Target, protein mono-ADP-ribosyltransferase PARP12-like from Schistocerca: MAVILQEHWKCSDTAMEELALRHLPPSWTDTSSNEVEVAVGDISVHMPHDLQVTSVVKVVNPYLWCCYQLKKAEYVNRYGSAKEMTLYHATSRDNMESIITNNLNWRCSERVRYGQGISFSPSTTYANFYSKYNFDYKWKNRTDMAMIVATVLVNNTAEGNNTNIVPPTGSDTTIGDHYQVYVKHCDNEFYPEYIIYYKIYIDDNF

Starting nanobody binder, numbered sequentially along its chain: QVQLVESGGGLVQPGRSLRLSCAASGYDDIIFRAAWYRQAPGKQRELVASILVDGSTFYADSVKGRFTISRDNGKNTVYLQMNSLKPEDTAVYYCNVEFEEYWGQGTQVTVSS

Modelled complex:
Amino acid sequence: MAVILQEHWKCSDTAMEELALRHLPPSWTDTSSNEVEVAVGDISVHMPHDLQVTSVVKVVNPYLWCCYQLKKAEYVNRYGSAKEMTLYHATSRDNMESIITNNLNWRCSERVRYGQGISFSPSTTYANFYSKYNFDYKWKNRTDMAMIVATVLVNNTAEGNNTNIVPPTGSDTTIGDHYQVYVKHCDNEFYPEYIIYYKIYIDDNF
Amino acid sequence: QVQLVESGGGLVQPGRSLRLSCAASGYDDIIFRAAWYRQAPGKQRELVASILVDGSTFYADSVKGRFTISRDNGKNTVYLQMNSLKPEDTAVYYCNVEFEEYWGQGTQVTVSS
Repeated sequence: MAVILQEHWKCSDTAMEELALRHLPPSWTDTSSNEVEVAVGDISVHMPHDLQVTSVVKVVNPYLWCCYQLKKAEYVNRYGSAKEMTLYHATSRDNMESIITNNLNWRCSERVRYGQGISFSPSTTYANFYSKYNFDYKWKNRTDMAMIVATVLVNNTAEGNNTNIVPPTGSDTTIGDHYQVYVKHCDNEFYPEYIIYYKIYIDDNF
Repeated sequence: QVQLVESGGGLVQPGRSLRLSCAASGYDDIIFRAAWYRQAPGKQRELVASILVDGSTFYADSVKGRFTISRDNGKNTVYLQMNSLKPEDTAVYYCNVEFEEYWGQGTQVTVSS
């Protein structure tokens, strides 16, 4: 399985590029990829056996990274620290060009069960079946899916419901189903680190 | 049309056990998530336990170590084994299939001496 760095951010503003470069993770310049090989190994352990991984792509977008880092700094100012979680979001492969360019966008989300926003799960199985259930009639028998491995800011959680447009006061994240769902309501509080391309085959008896 | 039928509720003394069953009919697809919820009088419905298709389980803190959720492979049946029952477990227990989409009618569990 080959890991391909995607460089899809093109910036004509030299000042913006220089700002982004000051905050890049060291691993973005290191294509020898001990970190990448470790991440691919961790991803393989976390993907259910019946989800057939076809490739893993590291997302390198300096603009989205800088937006995330600014929000993280705002968390440090607000809370005294910023807590990060690795969480998963499954969707159609067809959405990846937009997500790599613009990030996940809660305004396109139809998932409001635990709050209006982008839903993530710490479980790849949960993320996959939550996505499949919500879109089963649209992509049943579809074989081309993507699992986004995201770094997500999560400091203070509150129980979510279908009426939450913003998190309850003092919270930044709503949760559901015993912390199997984390909903982010604000832009740039997550960064899509990796995309796992995979196929879904669920027979009639699965 | 999907129908969920709970059974196994009843009146029981503290410290005893009950096993709830939920049979799903009219649902021919794979059940991705099943759960048990409960609602005591005057309180909101709360999640008790859930199980995913891969066998992963989750429990409310108040029932950890005492309750076990399971499902029968090859059947659309979900169980809740309730051990060491306490009066505060008294509630109507509801079966839920999928992410809060389909619900049973509820079965009463009463724990009193």

All structures and binding effects described here are computed, and none has been tested experimentally.

## Step 1: CDR2

In the starting binder, Val53 rests against target Phe129 and Phe206, Phe58 against target His178 and Gln180, and Tyr59 grazes that histidine. Is binding gained or reduced with Val53→Ile, Phe58→Ser and Tyr59→Asn?

Prediction: Neither; it is about unchanged. The binder shifts, Ser58 hydrogen-bonds to target His178 and Gln180, and Ile53 only brushes target Thr125. CDR3 loses hydrogen bonds to target Arg113 and Tyr114, perhaps offsetting the gains. The starting design remains the current lead.

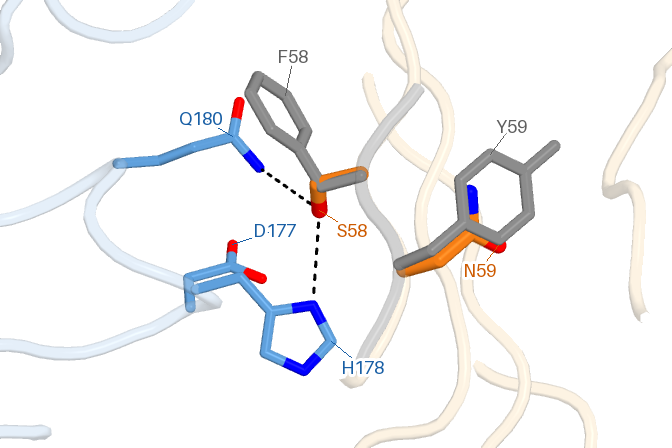
Phe58→Ser and Tyr59→Asn near target Asp177, His178 and Gln180, with old side chains gray, new ones orange and target residues blue. Here and below, any dashes link polar atoms that lie close in one sampled model; the text counts only contacts that most of the models share.

## Step 2: CDR1 and CDR2

Binder Arg33 forms a salt bridge with target Asp177, while Val53 meets two target phenylalanines. Are Arg33→Asn and Val53→Tyr expected to enhance or reduce affinity?

Prediction: Expected to reduce it greatly. The variant cannot be placed reliably. Short, neutral asparagine cannot make the salt bridge, and tyrosine may crowd valine's space.

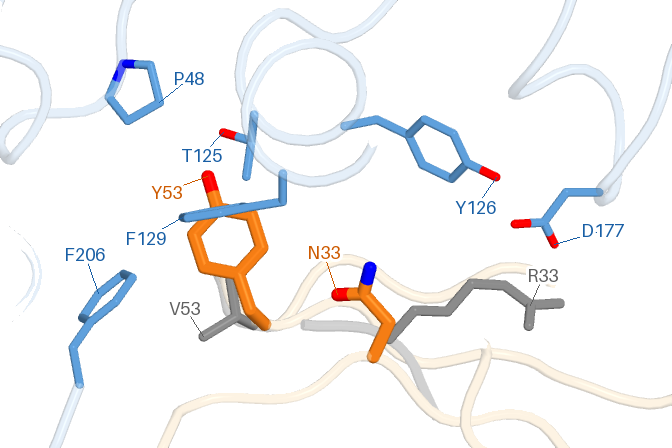
Arg33→Asn and Val53→Tyr, overlaid on the earlier pose, with target Phe129, Asp177 and Phe206.

## Step 3: CDR3

Binder Glu98 lies against target Tyr133; Glu100 touches target Arg113 and hydrogen-bonds to Tyr114. Is binding preserved with Glu98→Asn and Glu100→Asp?

Prediction: No, it is reduced. No dependable pose emerges. Both side chains shorten and one loses its charge, so lost reach or attraction could be responsible.

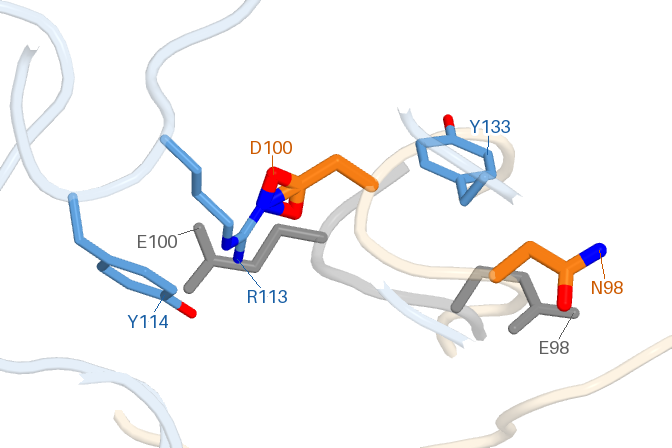
Glu98→Asn and Glu100→Asp with target Arg113, Tyr114 and Tyr133.

## Step 4: CDR2 and CDR3

Binder Phe99 nestles among target Tyr126, Phe129, Tyr130 and Tyr133. Binder Leu52 also meets Tyr126, and Phe58 lies against target His178 and Gln180. Would Leu52→Thr, Phe58→Thr and Phe99→Trp strengthen binding?

Prediction: No, it would weaken. The binder's placement becomes uncertain. The threonines offer less nonpolar surface, and tryptophan may fit the aromatic cluster less well.

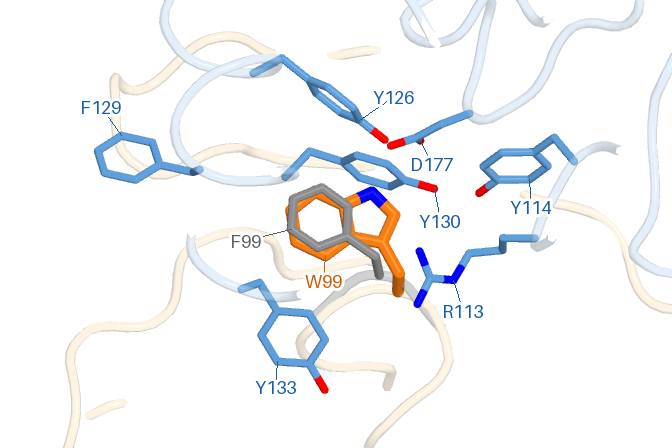
Phe99→Trp, overlaid on the earlier pose, among target Tyr126, Phe129, Tyr130 and Tyr133.

## Step 5: Positions 33 and 58

Binder Arg33 pairs with target Asp177, beside Phe58's contact with target His178. How does a variant with Arg33→Tyr and Phe58→Ser compare with the current lead in affinity?

Prediction: It matches closely. Tyr33 hydrogen-bonds to target Asp177 and leans on Tyr126, while Ser58 bonds to target His178. These contacts may compensate for the salt bridge and two CDR3 hydrogen bonds that disappear. Neither change is kept.

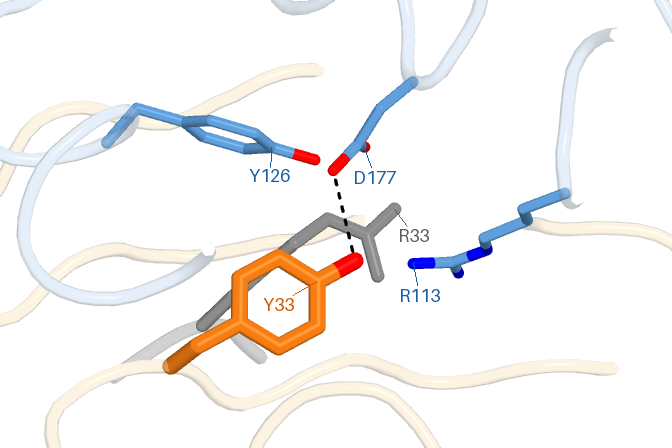
Arg33→Tyr with target Arg113, Tyr126 and Asp177.

## Step 6: Positions 32, 52 and 98

Binder Phe32 lies across target Phe129, Lys132 and Tyr133; Leu52 touches target Tyr126, and Glu98 target Tyr133. Are Phe32→Val, Leu52→Glu and Glu98→Val worth making?

Prediction: Probably not; binding falls sharply. Modeling finds no convincing arrangement. Removing a ring and putting a charge against an aromatic surface could both be costly, as could losing Glu98.

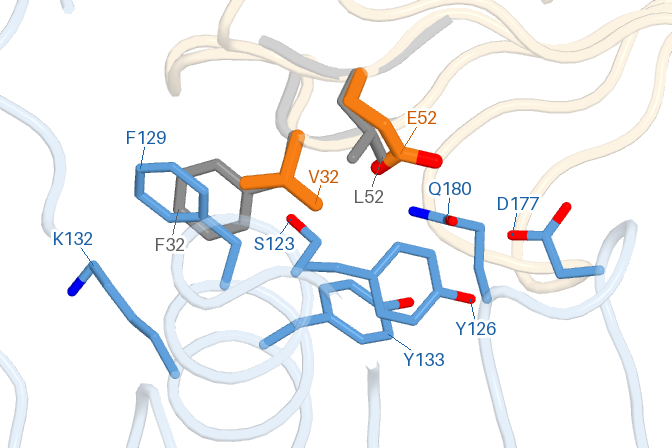
Phe32→Val and Leu52→Glu, overlaid on the earlier pose, with target Tyr126, Phe129, Lys132 and Tyr133.

## Step 7: CDR1 and CDR3

Binder Phe32 and Glu98 share target Tyr133, and Arg33 holds target Asp177. Is binding gained or reduced with Phe32→Trp, Arg33→Asn and Glu98→Phe?

Prediction: Greatly reduced. With no trustworthy pose, the cause is unclear. Two charges vanish, and the added rings may be hard to accommodate together.

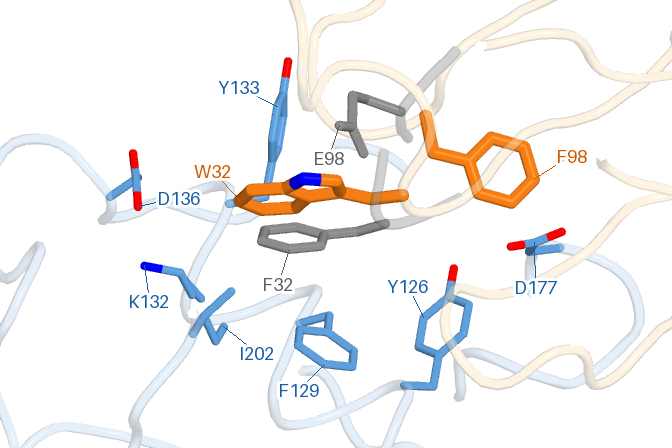
Phe32→Trp and Glu98→Phe, overlaid on the earlier pose, with target Phe129, Lys132 and Tyr133.

## Step 8: Positions 59 and 99

Binder Tyr59 skims target His178, while Phe99 fills the target's aromatic cluster. Are Tyr59→Leu and Phe99→Met expected to enhance or reduce affinity?

Prediction: Expected to reduce it. The complex is poorly defined. Methionine is nonpolar but flexible, and may not replace a flat ring among aromatic neighbors; Leu59 could also contribute.

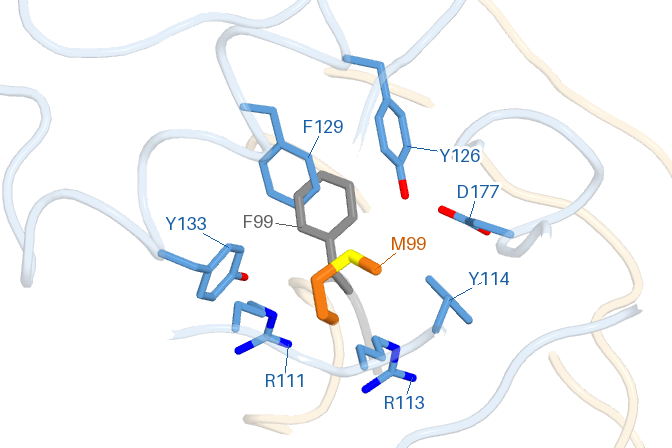
Phe99→Met with target Arg113, Tyr126, Phe129 and Tyr133.

## Step 9: Positions 30, 52 and 53

Binder Ile30 and Val53 both touch target Phe206, and Leu52 meets target Tyr126. Is binding preserved with Ile30→Thr, Leu52→Phe and Val53→Phe?

Prediction: No, it is much reduced. No reliable binding position is found. Adjacent phenylalanines may overfill the space, echoing Tyr53 in step 2, while Thr30 offers less nonpolar surface.

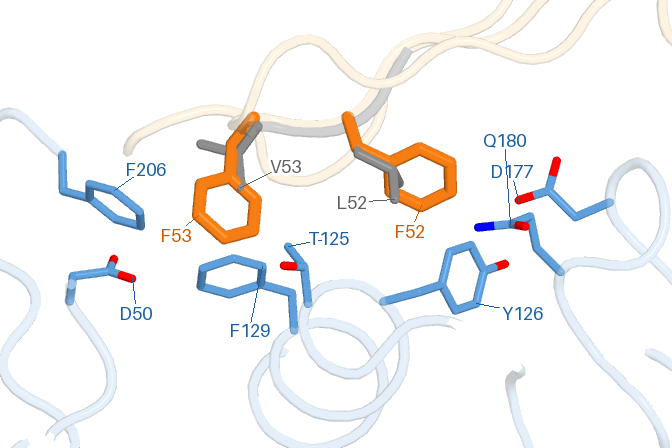
Leu52→Phe and Val53→Phe, overlaid on the earlier pose, with target Tyr126, Phe129 and Phe206.

## Step 10: Charged positions

Binder Asp28 has no lasting target contact, Arg33 pairs with target Asp177, and Glu98 touches target Tyr133. Would Asp28→Glu, Arg33→Asn and Glu98→Lys strengthen binding?

Prediction: No, it would weaken substantially. The pose is again unresolved. Asn33 removes the salt bridge, and target Lys132 may repel Lys98. All three Asn33 variants fare very poorly, though each carries other changes.

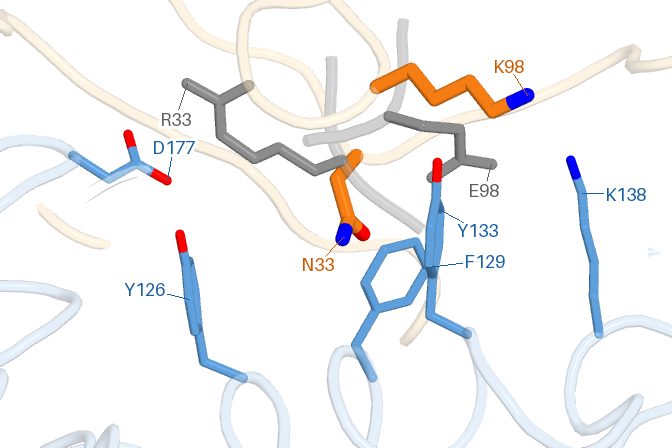
Arg33→Asn and Glu98→Lys with target Tyr133, Lys138 and Asp177.

## Step 11: Positions 32 and 53

Binder Phe32 contacts target Phe129, Lys132 and Tyr133, and Val53 contacts target Phe129 and Phe206. How does the Phe32→Tyr, Val53→Ile variant compare with the current lead in affinity?

Prediction: It outperforms it by a wide margin and becomes the current lead. The binder shifts, setting Tyr32 against target Thr125, Phe129, Trp139 and Ile202, with a hydrogen bond to Asp50. Ile53 keeps target Phe206. Binder Arg33 gains target Phe129, Leu47's backbone bonds to target His178, and Ser50 to target Gln180, while CDR3 loses two hydrogen bonds.

Tyrosine plausibly suits this site by combining a ring with a polar tip. Ile53 brought no net gain in step 1, which points toward Tyr32, but the pair may act together.

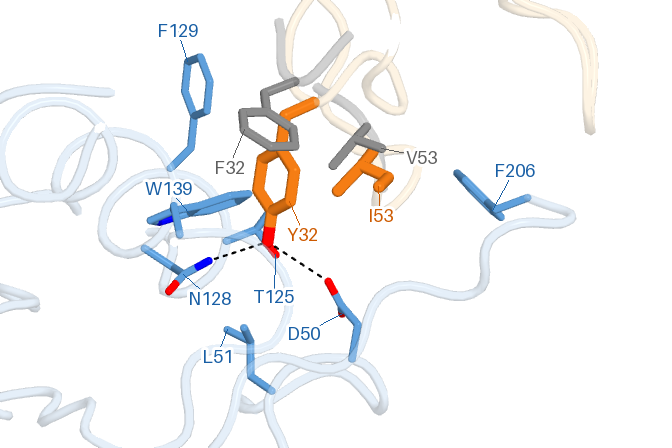
Phe32→Tyr and Val53→Ile with target Asp50, Thr125, Phe129, Trp139 and Phe206.

## Step 12: Positions 98 and 99

Binder Glu98 now forms a salt bridge with target Lys132 and a hydrogen bond with Tyr133; Phe99 remains in the aromatic cluster. Are Glu98→Tyr and Phe99→Trp worth making?

Prediction: Probably not; binding drops steeply. The pose moves, and both new rings reach target Phe135. Trp99 hydrogen-bonds to target Arg113 and Tyr126, but both positions lose target Tyr133. That loss and the missing salt bridge probably outweigh the additions.

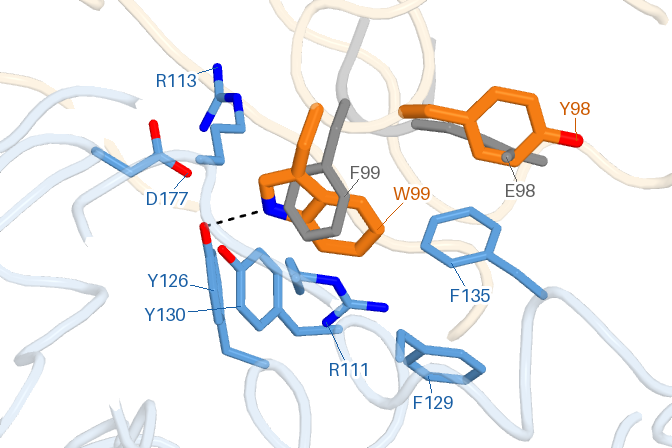
Glu98→Tyr and Phe99→Trp with target Arg113, Tyr126, Phe129 and Phe135.

## Step 13: Positions 50, 59 and 100

Binder Ser50 hydrogen-bonds to target Gln180, while Tyr59 and Glu100 only graze target His178 and Arg113, respectively. Is binding gained or reduced with Ser50→Thr, Tyr59→Asn and Glu100→Asp?

Prediction: Greatly reduced. Asp100 gains a salt bridge with target Arg113, but Thr50 bonds to target Asp177 instead of Gln180, and binder Ile30 loses target Phe206. Threonine's extra methyl may disturb the fit, though these contacts hardly explain so large a drop.

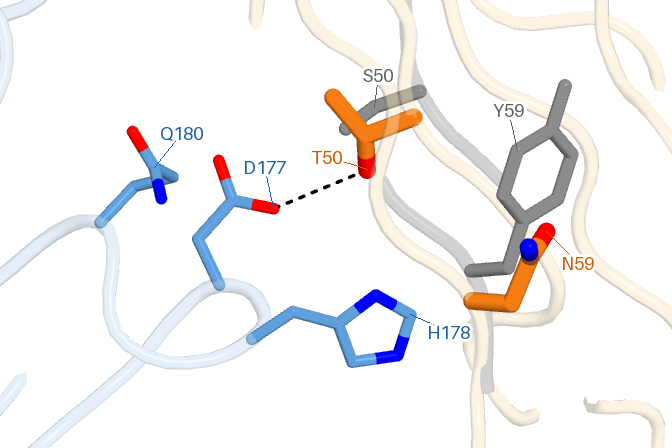
Ser50→Thr and Tyr59→Asn with target Asp177, His178 and Gln180.

## Step 14: Positions 32, 54 and 58

Binder Tyr32 sits against target Phe129, Trp139 and Ile202 and bonds to Asp50. Binder Asp54 hydrogen-bonds to target Thr125, and Phe58 rests on target Gln180. Are Tyr32→Ile, Asp54→Asn and Phe58→Tyr expected to enhance or reduce affinity?

Prediction: Expected to reduce it. In a shifted pose, Ile32 retains only target Phe129 and Trp139, Asn54 takes over the bond to target Asp50, and Tyr58 scarcely reaches target Gln180. Isoleucine probably covers tyrosine's site incompletely.

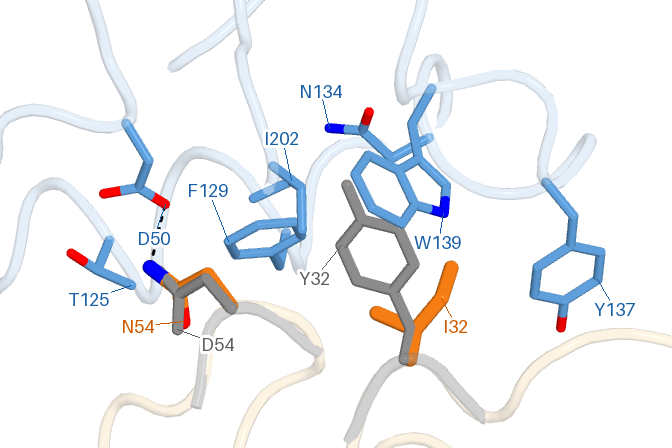
Tyr32→Ile and Asp54→Asn, the old binder overlaid on the new pose, with target Asp50, Thr125, Phe129 and Trp139.

## Step 15: CDR1 and CDR2

Binder Arg33 touches target Phe129 and pairs with Asp177, while Phe58 meets target Gln180. Is binding preserved with Arg33→Tyr and Phe58→Lys?

Prediction: No, it is reduced. The binder repositions, and neither new residue holds a steady target contact. Binder Leu47 also loses target Asp177, suggesting that this side of the interface loosens.

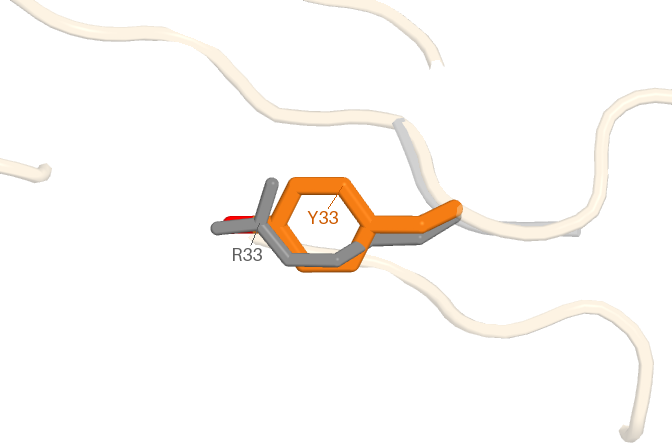
Arg33→Tyr, the old binder overlaid on the new pose, with no target residue close enough to draw.

## Step 16: CDR2 and CDR3

Binder Phe58 lies on target Gln180; Tyr59 and Glu100 brush target His178 and Arg113, respectively. Would Phe58→Ser, Tyr59→Asn and Glu100→Asp strengthen binding?

Prediction: Yes, it would get stronger, and this becomes the current lead. Ser58 hydrogen-bonds to target His178, Asp100 forms a salt bridge with target Arg113, and Asn59 stays peripheral. Both new polar contacts may help, although Ser58 brought no net gain in steps 1 and 5. Step 13 shared Asn59 and Asp100, so the contrast comes from keeping binder Ser50, adding Ser58, or both.

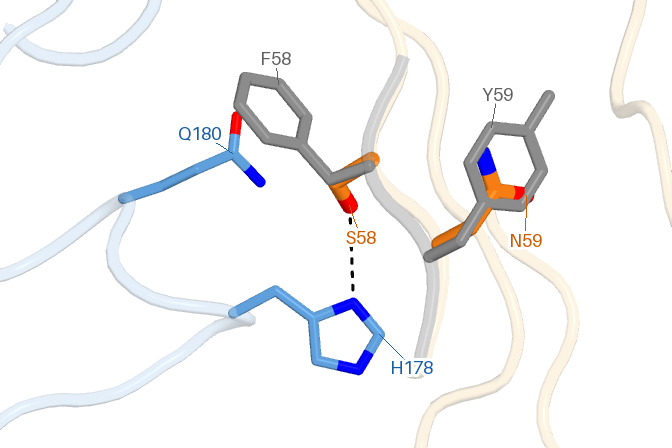
Phe58→Ser and Tyr59→Asn with target His178 and Gln180.

## Step 17: CDR1

Binder Ile30 now lightly touches target Ile202, and Arg33 still holds target Phe129 and Asp177. How does the Ile30→Thr, Arg33→Tyr variant compare with the current lead in affinity?

Prediction: It falls short. Thr30 makes no lasting contact. Tyr33 lies against target Tyr126 and Phe129 and hydrogen-bonds to Asp177, but binder Glu98 loses its pairing with target Lys132. Giving up two salt bridges may explain the decline.

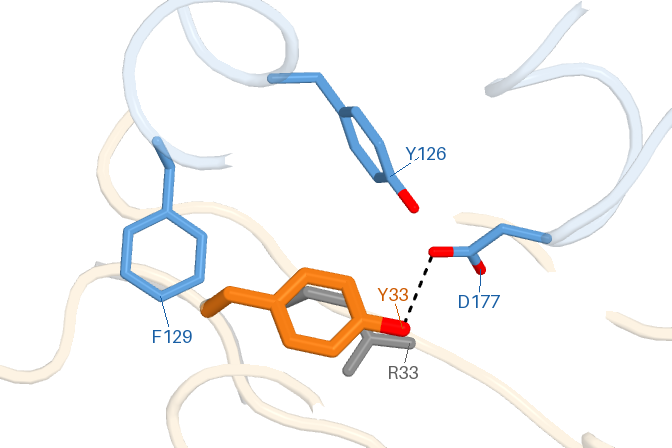
Arg33→Tyr with target Tyr126, Phe129 and Asp177.

## Step 18: Positions 33 and 96

Binder Arg33 pairs with target Asp177, whereas Asn96 has no steady target partner. Are Arg33→Tyr and Asn96→Val worth making?

Prediction: Probably not; binding falls. Tyr33 repeats its step 17 contacts, Val96 stays off the target, and binder Asp29 loses some contact with target Lys140. In this pose, tyrosine seems a poorer partner for the aspartate than arginine, though Val96 could act indirectly.

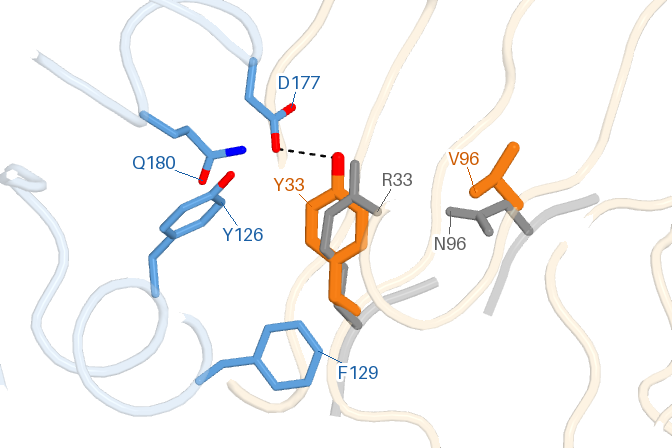
Arg33→Tyr and Asn96→Val with target Tyr126, Phe129, Asp177 and Gln180.

## What the predictions favor

The best design comes from step 16 and carries Phe32→Tyr, Val53→Ile, Phe58→Ser, Tyr59→Asn and Glu100→Asp. It is predicted to bind far better than the start, with moderate confidence in the modeled interface.

Final binder: QVQLVESGGGLVQPGRSLRLSCAASGYDDIIYRAAWYRQAPGKQRELVASILIDGSTSNADSVKGRFTISRDNGKNTVYLQMNSLKPEDTAVYYCNVEFDEYWGQGTQVTVSS

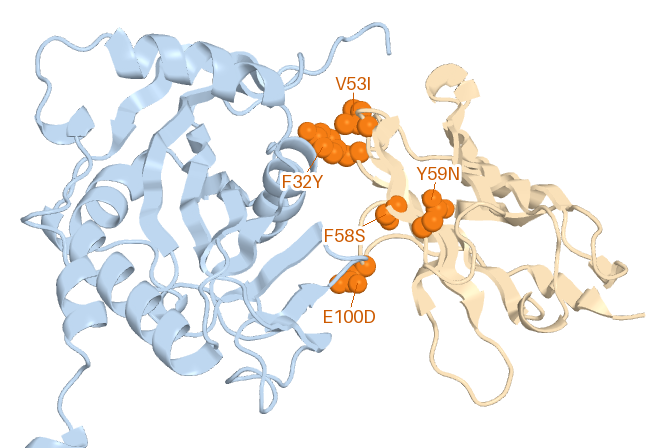
The final complex, with the target pale blue, the binder pale orange and side chains that differ from the start as orange spheres.

The predictions favor two aromatic anchors on the binder: Phe99 among target Tyr126, Phe129, Tyr130 and Tyr133, and Tyr32 against target Phe129, Trp139 and Ile202. Aliphatic Leu52 adds contact with target Thr125 and Tyr126.

Around these, they favor complementary charges: binder Arg33 for target Asp177, and binder Asp29, Glu98 and Asp100 for target Lys140, Lys132 and Arg113, respectively. Small polar groups complete the interface, with binder Ser50 bonding to target Gln180, Asp54 to target Thr125, and Ser58 and the Leu47 backbone to target His178.

Changes were always made in groups, so individual preferences remain inferences. On the binder, the predictions argue against replacing Phe99 or Glu98, asparagine at 33, threonine at 50, and bulky rings at 52 or 53.